Designing a minibinder against a Thermococcus HEPN domain protein

The target is a HEPN domain-containing protein from Thermococcus, or possibly one domain of it.

Target sequence: MPDFDPKGFKLVGDYLSSLNNDSGAPPRDAINRTAVGRYYYSAFLQLREVLKNGLKKYPPSLCDKDLRDFIASLEGGSPHAAIIAFLEALKEEINDVRIRQVHNSMVYLRSLRNAADYDLKEMPEIKTPRGSEKVNFSSQSYVRKAQRKYSFVENLLDDEDGDKLEDIIRVRKNTVIDCIKRALKTLR

The binder has 92 residues and starts as: SKEELFEELKELAKKIMKNPTEELVEKFAEVLSKLMPDYAKDFEGMAKSEDFEVEDAYENFVVVSFNNKAYTVEESEEGGEKVYELKIKKLN

Predicted complex (target, then binder):
């Protein structure tokens, strides 16, 4: 049996987004709150797996306490925060527009998912890289925005025109380790 | 000059990120069309689109999303002269 593919969550998000508001259907607000969560978790799990798999291949000479602590954060300590802190550090070390977009997208998606899961207000307010934004989960525009943010993440993971994130981790080991050290300072 | 257009594009992008208005987006599309004239038709309807967003404006690039595409305008140098490119990536 193959392992679960996190891209399956993206497909569930798409399915939910396409549902009609027919009689007997759940409220659009609830459907869209659920869909947003699927886009976030699809992106989050894909990023987490690429990081874990790449970092575990590092030679023992690079496997110090900081690397082990960061992998532990990914595996259970603070995985959402660990990924965002790593992306924040990576955008500062590598002048690549795609990395900045992935960081911004993950910050947005996490804030949107937190509101979708926990904020019962009709128009929750979320914190984004640009400040505060009021969200209306009854509107399809916020599901479309989540889809767009997901696409920025997928492009860095699967990019045919440039180095994928997986390749950056494999090739730029010293840069990645510096990013991990900075991310750990943010987490602690 | 293209350098002046790119600086104006970045300033408009920053204003739109703070307070998007149809008027700012119209001006942005106009400047972008002058900077990248071969692509001017791609930018039609930008100010009226609910799908338009300025994603980033930074040192040497501006990124917008529009009509399920990401448009990246990048400034670089070749032989001491500034070069401006548009990169287009489909969003799905």
């Amino acid at each position: 049996m193959p392992d679960f593919d996190p891209k399956g969550f993206k497909l569930v998000g798409d399915y939910l987004s396409s549902l009609n508001n027919d009689s007997g259907a759940p409220p659009r607000d609830a459907i869209n709150r659920t869909a947003v969560g699927r886009y976030y978790y699809s992106a989050f799990l894909q990023l987490r797996e690429v990081l874990k798999n790449g970092l575990k291949k590092y030679p023992p000479s690079l496997c110090d306490k900081d690397l082990r602590d960061f992998i532990a954060s990914l595996e259970g300590g603070s995985p959402h925060a660990a990924i965002i802190a790593f992306l924040e550090a990576l955008k500062e070390e590598i002048n690549d527009v795609r990395i900045r977009q992935v960081h911004n997208s993950m910050v947005y998606l996490r804030s949107l998912r937190n509101a979708a899961d926990y904020d019962l207000k009709e128009m929750p307010e979320i914190k984004t890289p640009r400040g505060s934004e009021k969200v209306n989960f009854s509107s399809q525009s916020y599901v479309r925005k989540a889809q767009r943010k997901y696409s920025f993440v997928e492009n860095l993971l699967d990019d045919e025109d440039g180095d994928k994130l997986e390749d950056i981790i494999r090739v730029r080991k010293n840069t990645v380790i510096d990013c991990i050290k900075r991310a750990l300072k943010t987490l602690r | 000059s293209k350098e002046e257009l790119f600086e104006e594009l970045k300033e408009l992008a920053k204003k739109i990120m703070k307070n998007p208005t149809e008027e700012l987006v119209e001006k942005f599309a106009e400047v972008l069309s002058k900077l990248m004239p071969d692509y001017a038709k791609d930018f039609e309807g930008m100010a009226k689109s609910e799908d338009f967003e300025v994603e980033d404006a930074y040192e040497n690039f501006v990124v917008v999303s529009f009509n399920n595409k990401a448009y990246t305008v990048e400034e670089s140098e070749e032989g001491g002269e500034k070069v401006y490119e548009l990169k287009i990536k489909k969003l799905n």

The site is a mostly helical surface of the target, where V97 and F152 lie among basic residues such as R100, R144, K145, R148 and K149, with R130 on a nearby loop. The binder meets it mainly with a four-stranded sheet. All structures and outcomes here are model predictions, and none is an experimental result. Each variant is compared with the parent sequence, meaning the best design so far.

The first variant pairs T72P with K90Y. The binder's T72, in strand 3, rests on the target's V97, while its K90, in strand 4, only grazes the target's N155. How should this variant rank against the parent sequence in predicted binding?

Below it. P72 makes no steady contact, Y90 still only grazes N155, and the binder's D51 loses its salt bridge to the target's R144. Proline fits strands poorly and is the likelier cause, though this pair alone cannot show that.

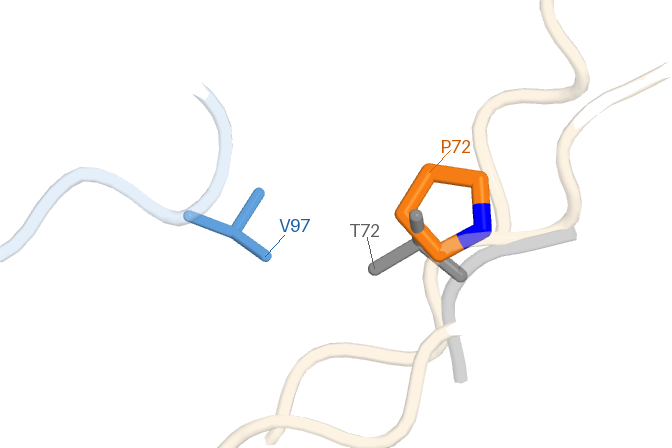
T72P beside the target's V97, with the old side chain in gray, the new one in orange and target residues in blue. The close-ups each come from a single predicted structure, whose polar contacts are dashed; only those that persist from model to model count as bonds in the text.

The binder's L91, in the terminal loop, nestles against the target's R148, S151 and F152. Is L91E predicted to give the target a stronger partner?

No, a far weaker one. The model cannot place the binder reliably. Although glutamate might seem to suit an arginine neighbor, this spot probably needs a nonpolar side chain to cover the phenylalanine ring and the arginine's hydrocarbon stem.

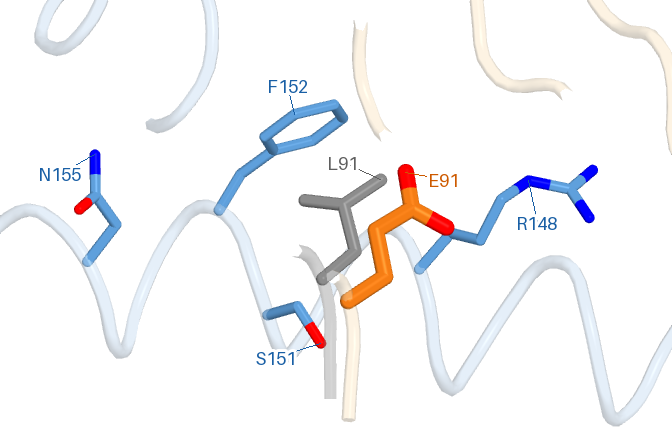
L91E with the target's R148, S151, F152 and N155.

In strand 2, the binder's V63 lies against the target's Q101. Does V63P show enhanced affinity in the model?

No, it is greatly diminished, and the binder's position becomes uncertain. Proline has no backbone amide hydrogen to offer a neighboring strand, so it probably distorts the sheet that presents the binding residues.

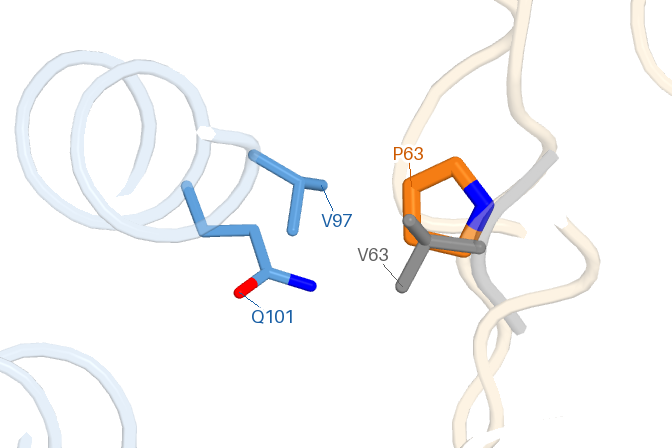
V63P with the target's V97 and Q101.

T72L and K90Q together replace the binder's threonine on the target's V97 and its lysine at the fringe of the target's N155. Is predicted binding lost?

Yes, it declines. L72 still touches V97, while Q90 has no lasting contact. Leucine lacks threonine's branch at the beta carbon, a shape that strands favor, but either mutation could be responsible.

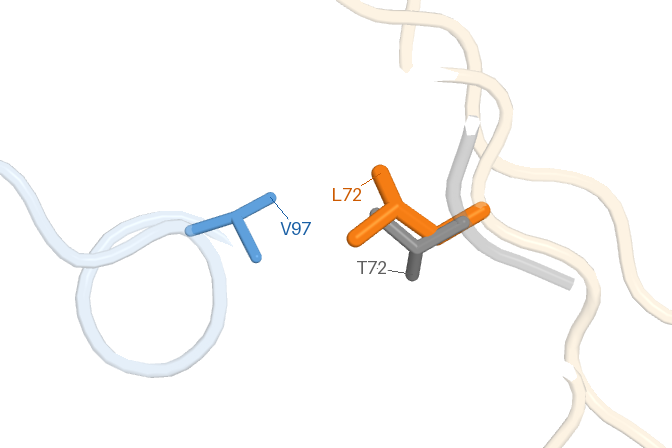
T72L beside the target's V97.

The binder's E55, in strand 1, forms salt bridges with the target's R148 and K149, leans on its F152 and makes a backbone hydrogen bond to its R130. Does E55D strengthen binding in the model?

No, binding gets much weaker, and no dependable arrangement of the complex emerges. Aspartate keeps the charge but is one carbon shorter, which suggests that reach matters here.

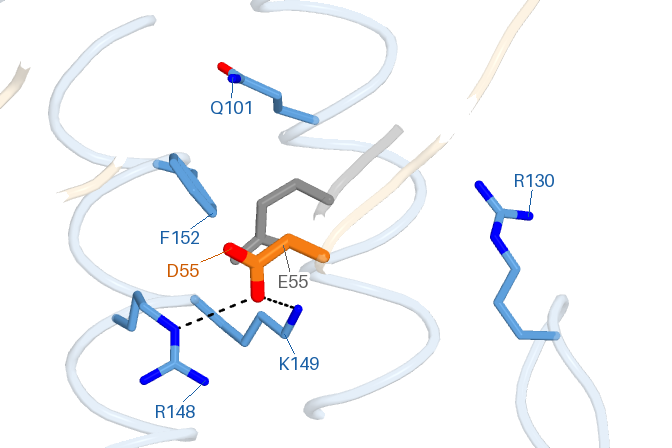
E55D with the target's Q101, R130, R148, K149 and F152.

K90Y now comes alone, at the binder position that just brushes the target's N155. Where does it rank in predicted binding?

Level with the parent sequence, which stays in place. Tyrosine brushes N155 as lightly as lysine does. Since this mutation is harmless alone, T72P probably accounts for the first variant's decline.

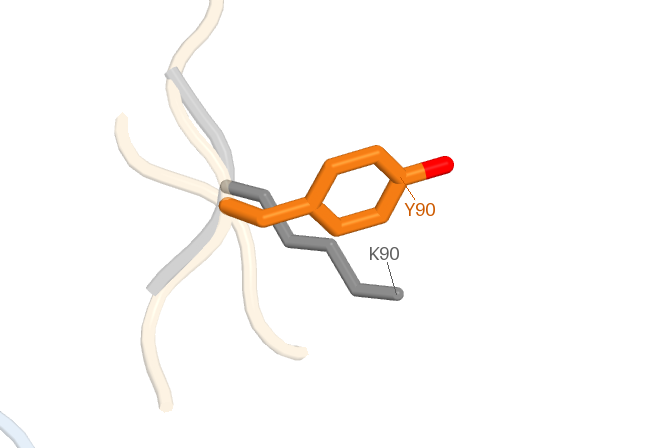
K90Y, with no target residue close enough to be drawn.

E53T and Y58M both alter the binder's strand 1. E53 forms salt bridges with the target's K145, R148 and K149, and Y58 lies against the target's R100. Does the model make this variant a stronger partner?

No, a much weaker one, with no trustworthy placement on the target. Removing an acid from a basic patch and a ring from an arginine could each cost something, but their effects cannot be separated here.

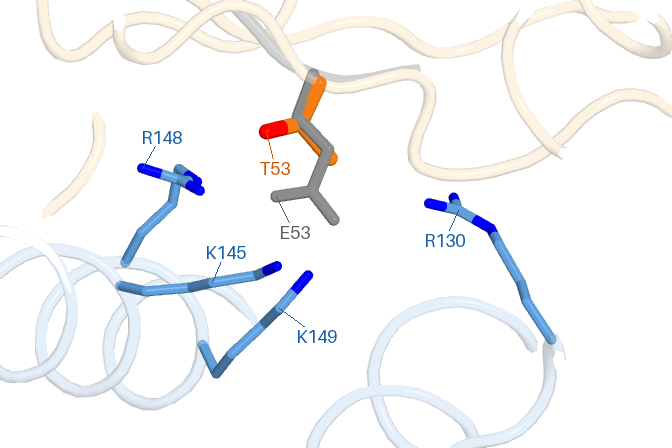
E53T, laid onto the parent's pose, with the target's R130, K145, R148 and K149.

The binder's E50 sits in a loop, in faint contact with the target's R144. Is predicted affinity enhanced by E50L?

No, it is diminished. Leucine finds no steady partner on the target. Even a loosely held glutamate may help by attracting this positively charged surface.

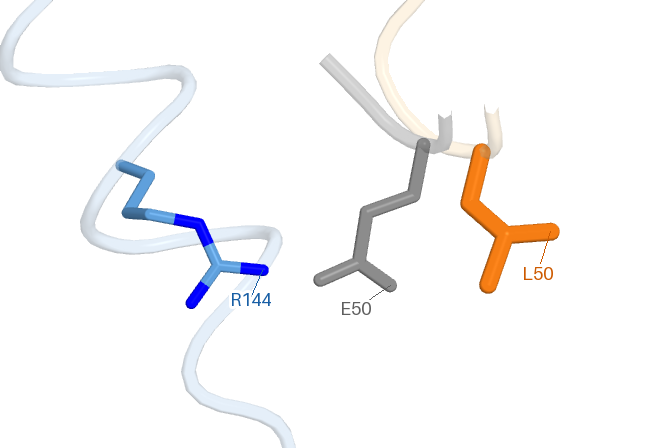
E50L near the target's R144.

In strand 2, the binder's F61 presses against the target's V97 and R100. Is binding lost with F61L, according to the model?

Yes, it declines steeply, and the binder has no well-defined position. Leucine is also hydrophobic, so the likely loss is the broad, flat ring that can cover a valine and lie along an arginine at once.

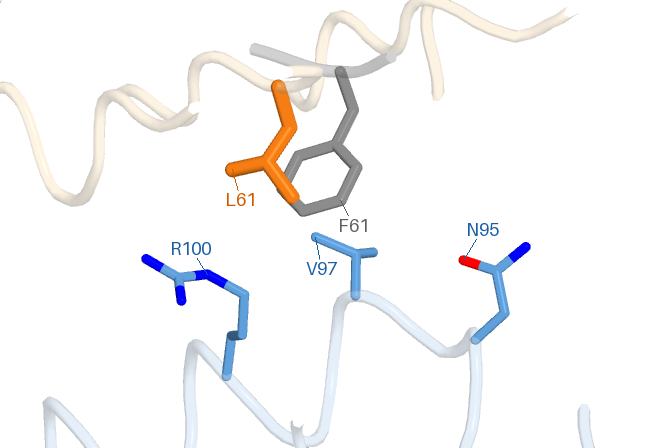
F61L with the target's N95, V97 and R100.

The binder's A70, in strand 3, touches the target's F152. Is A70G expected to strengthen binding?

No, binding gets weaker. Glycine does not maintain the contact. Losing the methyl group probably leaves a gap beside the ring and may also loosen the strand.

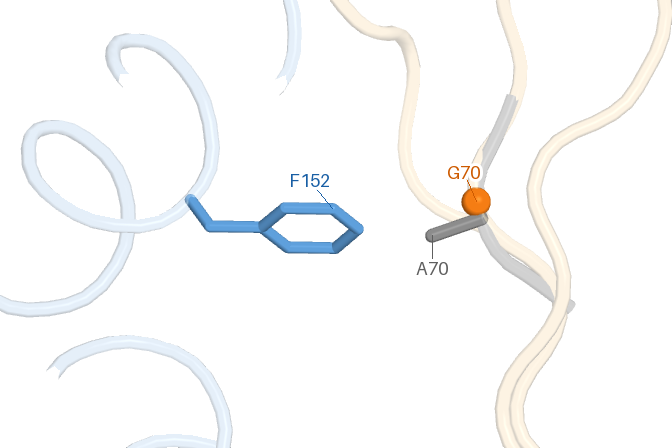
A70G beside the target's F152.

Y58Q and T72I change the binder residues that lie on the target's R100 and V97, respectively. How does the pair rank in predicted binding?

Above the parent sequence, so it becomes the new parent. Q58 stays against R100, I72 stays against V97, and the binder's K90 gains a backbone hydrogen bond to the target's N155. Isoleucine keeps threonine's beta branch while offering valine a fully nonpolar surface, which could explain why this pair fares better than the one with leucine. Neither mutation is tested alone, however, so the credit is shared.

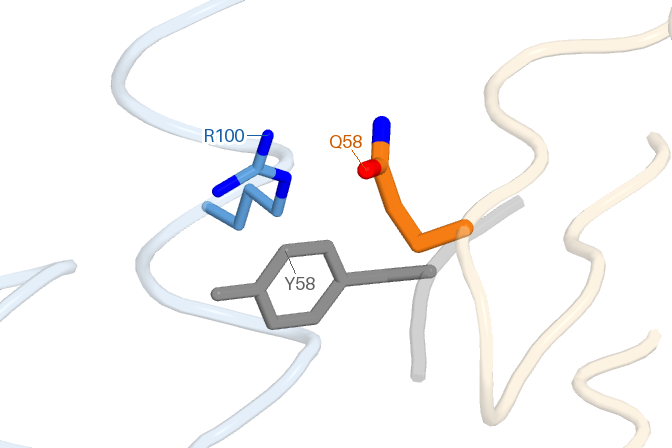
Y58Q beside the target's R100.

V54D and D56Y fall in the binder's strand 1. The backbone of V54 hydrogen-bonds to the target's R130, while D56 has a salt bridge to the target's R100 and a hydrogen bond to its N104. Would the target have a stronger partner, as modelled?

No, a far weaker one, which the model cannot dock with any certainty. Aspartate at 54 may destabilize the strand, and tyrosine at 56 swaps a small acid for a bulky ring. Either or both could be to blame.

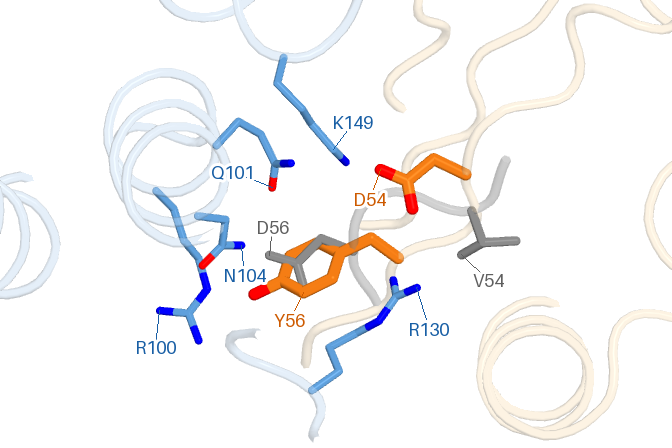
V54D and D56Y, laid onto the parent's pose, with the target's R100, Q101, N104, R130 and K149.

In helix 1, the binder's M17 leans on the target's R130. Does M17Q show enhanced computed affinity?

No, it is comparable, and the mutation is not kept. Glutamine leans on R130 too, suggesting that a polar side chain of similar length serves equally well.

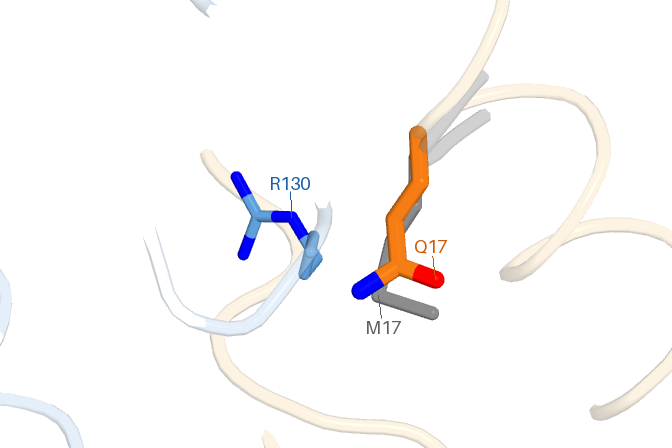
M17Q beside the target's R130.

The binder's K89, in strand 4, forms salt bridges with the target's D159 and D161. Does the model predict that binding is lost with K89I?

No, it is gained, and K89I joins the parent sequence. Isoleucine settles against the target's R98 and N155. Elsewhere, the binder's D56 and Q58 lose their contacts with the target's R100, and its V63 loses one with the target's F152. A compact, strand-favoring side chain may be worth more here than exposed salt bridges, and shedding a positive charge may suit this basic site.

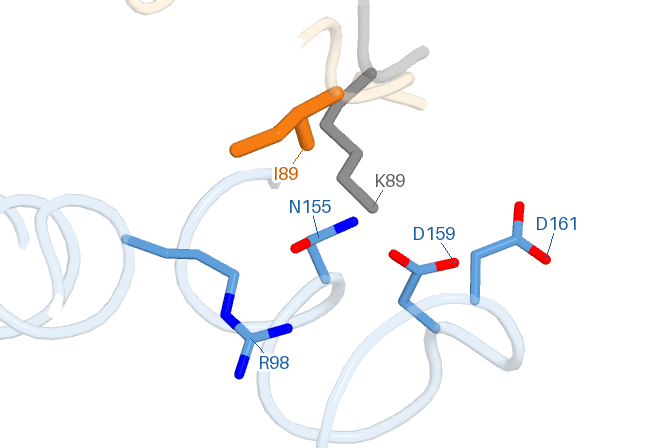
K89I with the target's R98, N155, D159 and D161.

In the current parent, the binder's E53 forms salt bridges with the target's R130, K145, R148 and K149. Does E53Y strengthen predicted binding?

No, binding stays about the same, and the parent keeps its glutamate. Tyrosine lies against R148, while those salt bridges disappear, as does the one from the binder's E50 to the target's R144. Contact between ring and arginine may make up the difference. Lost charge at 53 is therefore unlikely to be the whole explanation for the E53T and Y58M result.

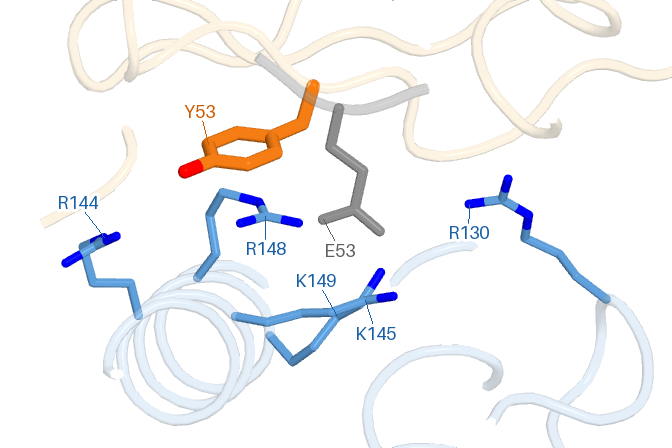
E53Y with the target's R130, R144, K145, R148 and K149.

V63L lengthens the binder's strand 2 side chain that rests on the target's Q101. How should it rank in modelled binding?

Above the parent sequence, and it is carried forward. Leucine reaches the target's F152 as well as Q101, probably filling the space between them better than valine. The binder's E55 gains a hydrogen bond to Q101, and its D56 and Q58 regain the target's R100. In exchange, D56 gives up hydrogen bonds to the target's Q101 and N104, and the binder's E74 leaves the target's V97.

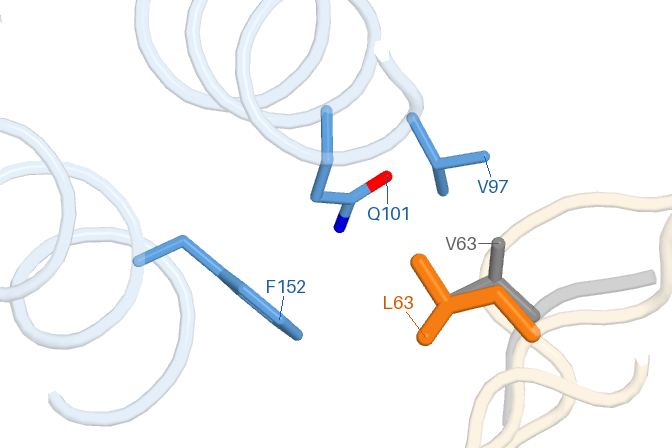
V63L with the target's V97, Q101 and F152.

Also in strand 2, the binder's S65 touches and hydrogen-bonds to the target's R148. Is S65W predicted to make a stronger partner?

No, a weaker one. Tryptophan lies against the target's R148 and F152, but the hydrogen bond is gone. The binder's I89 gains contact with F152 and its K90 a backbone hydrogen bond to the target's N155. However, the binder's L91 comes off F152, and its E50 and E53 lose salt bridges to the target's R144 and K149, respectively. The large ring seems to crowd out neighbors that already fit.

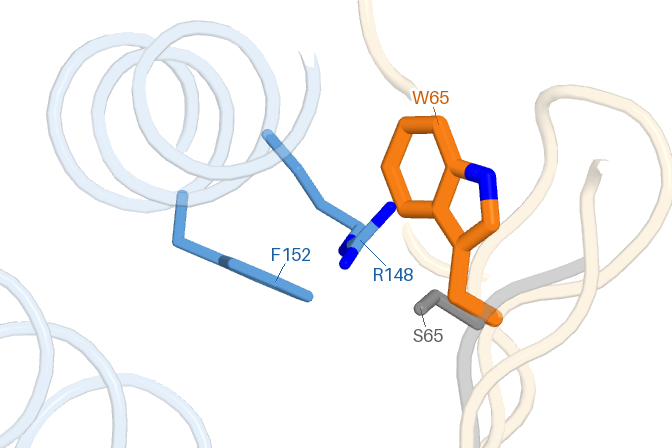
S65W with the target's R148 and F152.

E55L comes with L63M. The binder's E55 has salt bridges to the target's R148 and K149 and a hydrogen bond to its Q101, and touches its F152. The binder's L63 meets both Q101 and F152. Is affinity enhanced in the prediction?

No, it is sharply diminished. Both new side chains touch Q101 and F152, but the salt bridges and hydrogen bond at 55 vanish. That loss is the likely cause, given the E55D result, although methionine may contribute.

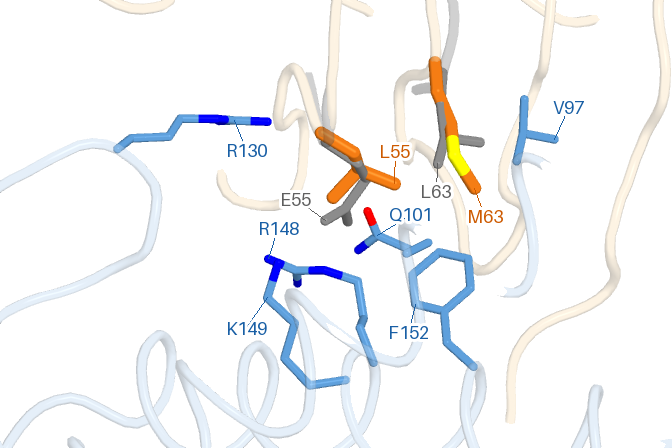
E55L and L63M with the target's V97, Q101, R130, R148, K149 and F152.

The best design overall carries Y58Q, V63L, T72I and K89I. Its predicted binding is far better than that of the start, and the model is confident in its interface.

Final sequence: SKEELFEELKELAKKIMKNPTEELVEKFAEVLSKLMPDYAKDFEGMAKSEDFEVEDAQENFVLVSFNNKAYIVEESEEGGEKVYELKIIKLN

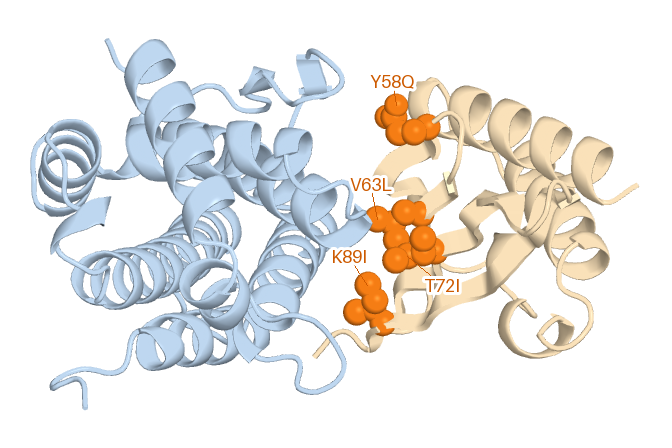
The final complex, with the target in pale blue, the binder in pale orange and side chains that differ from the start as orange spheres.

So what does this target want from a binder? The predictions favor close nonpolar cover for the target's V97 and F152. On the binder, that means an aromatic ring at 61, leucine at 63 and 91, and alanine rather than glycine at 70. Isoleucine at 89 suits the target's R98 and N155, and isoleucine at 72 is favored in combination with glutamine at 58.

Around that center, the predictions favor acids facing the target's basic residues. Full-length glutamate at binder position 55 appears the most important, with E50, D51 and D56 in support and a small hydrogen-bonding serine at 65 beside the target's R148. There is more freedom at binder positions 17, 53 and 90, which accept glutamine, tyrosine and tyrosine, respectively. The predictions argue against proline in the sheet, charge at 91, great bulk at 65, and shortening or neutralizing the acid at 55.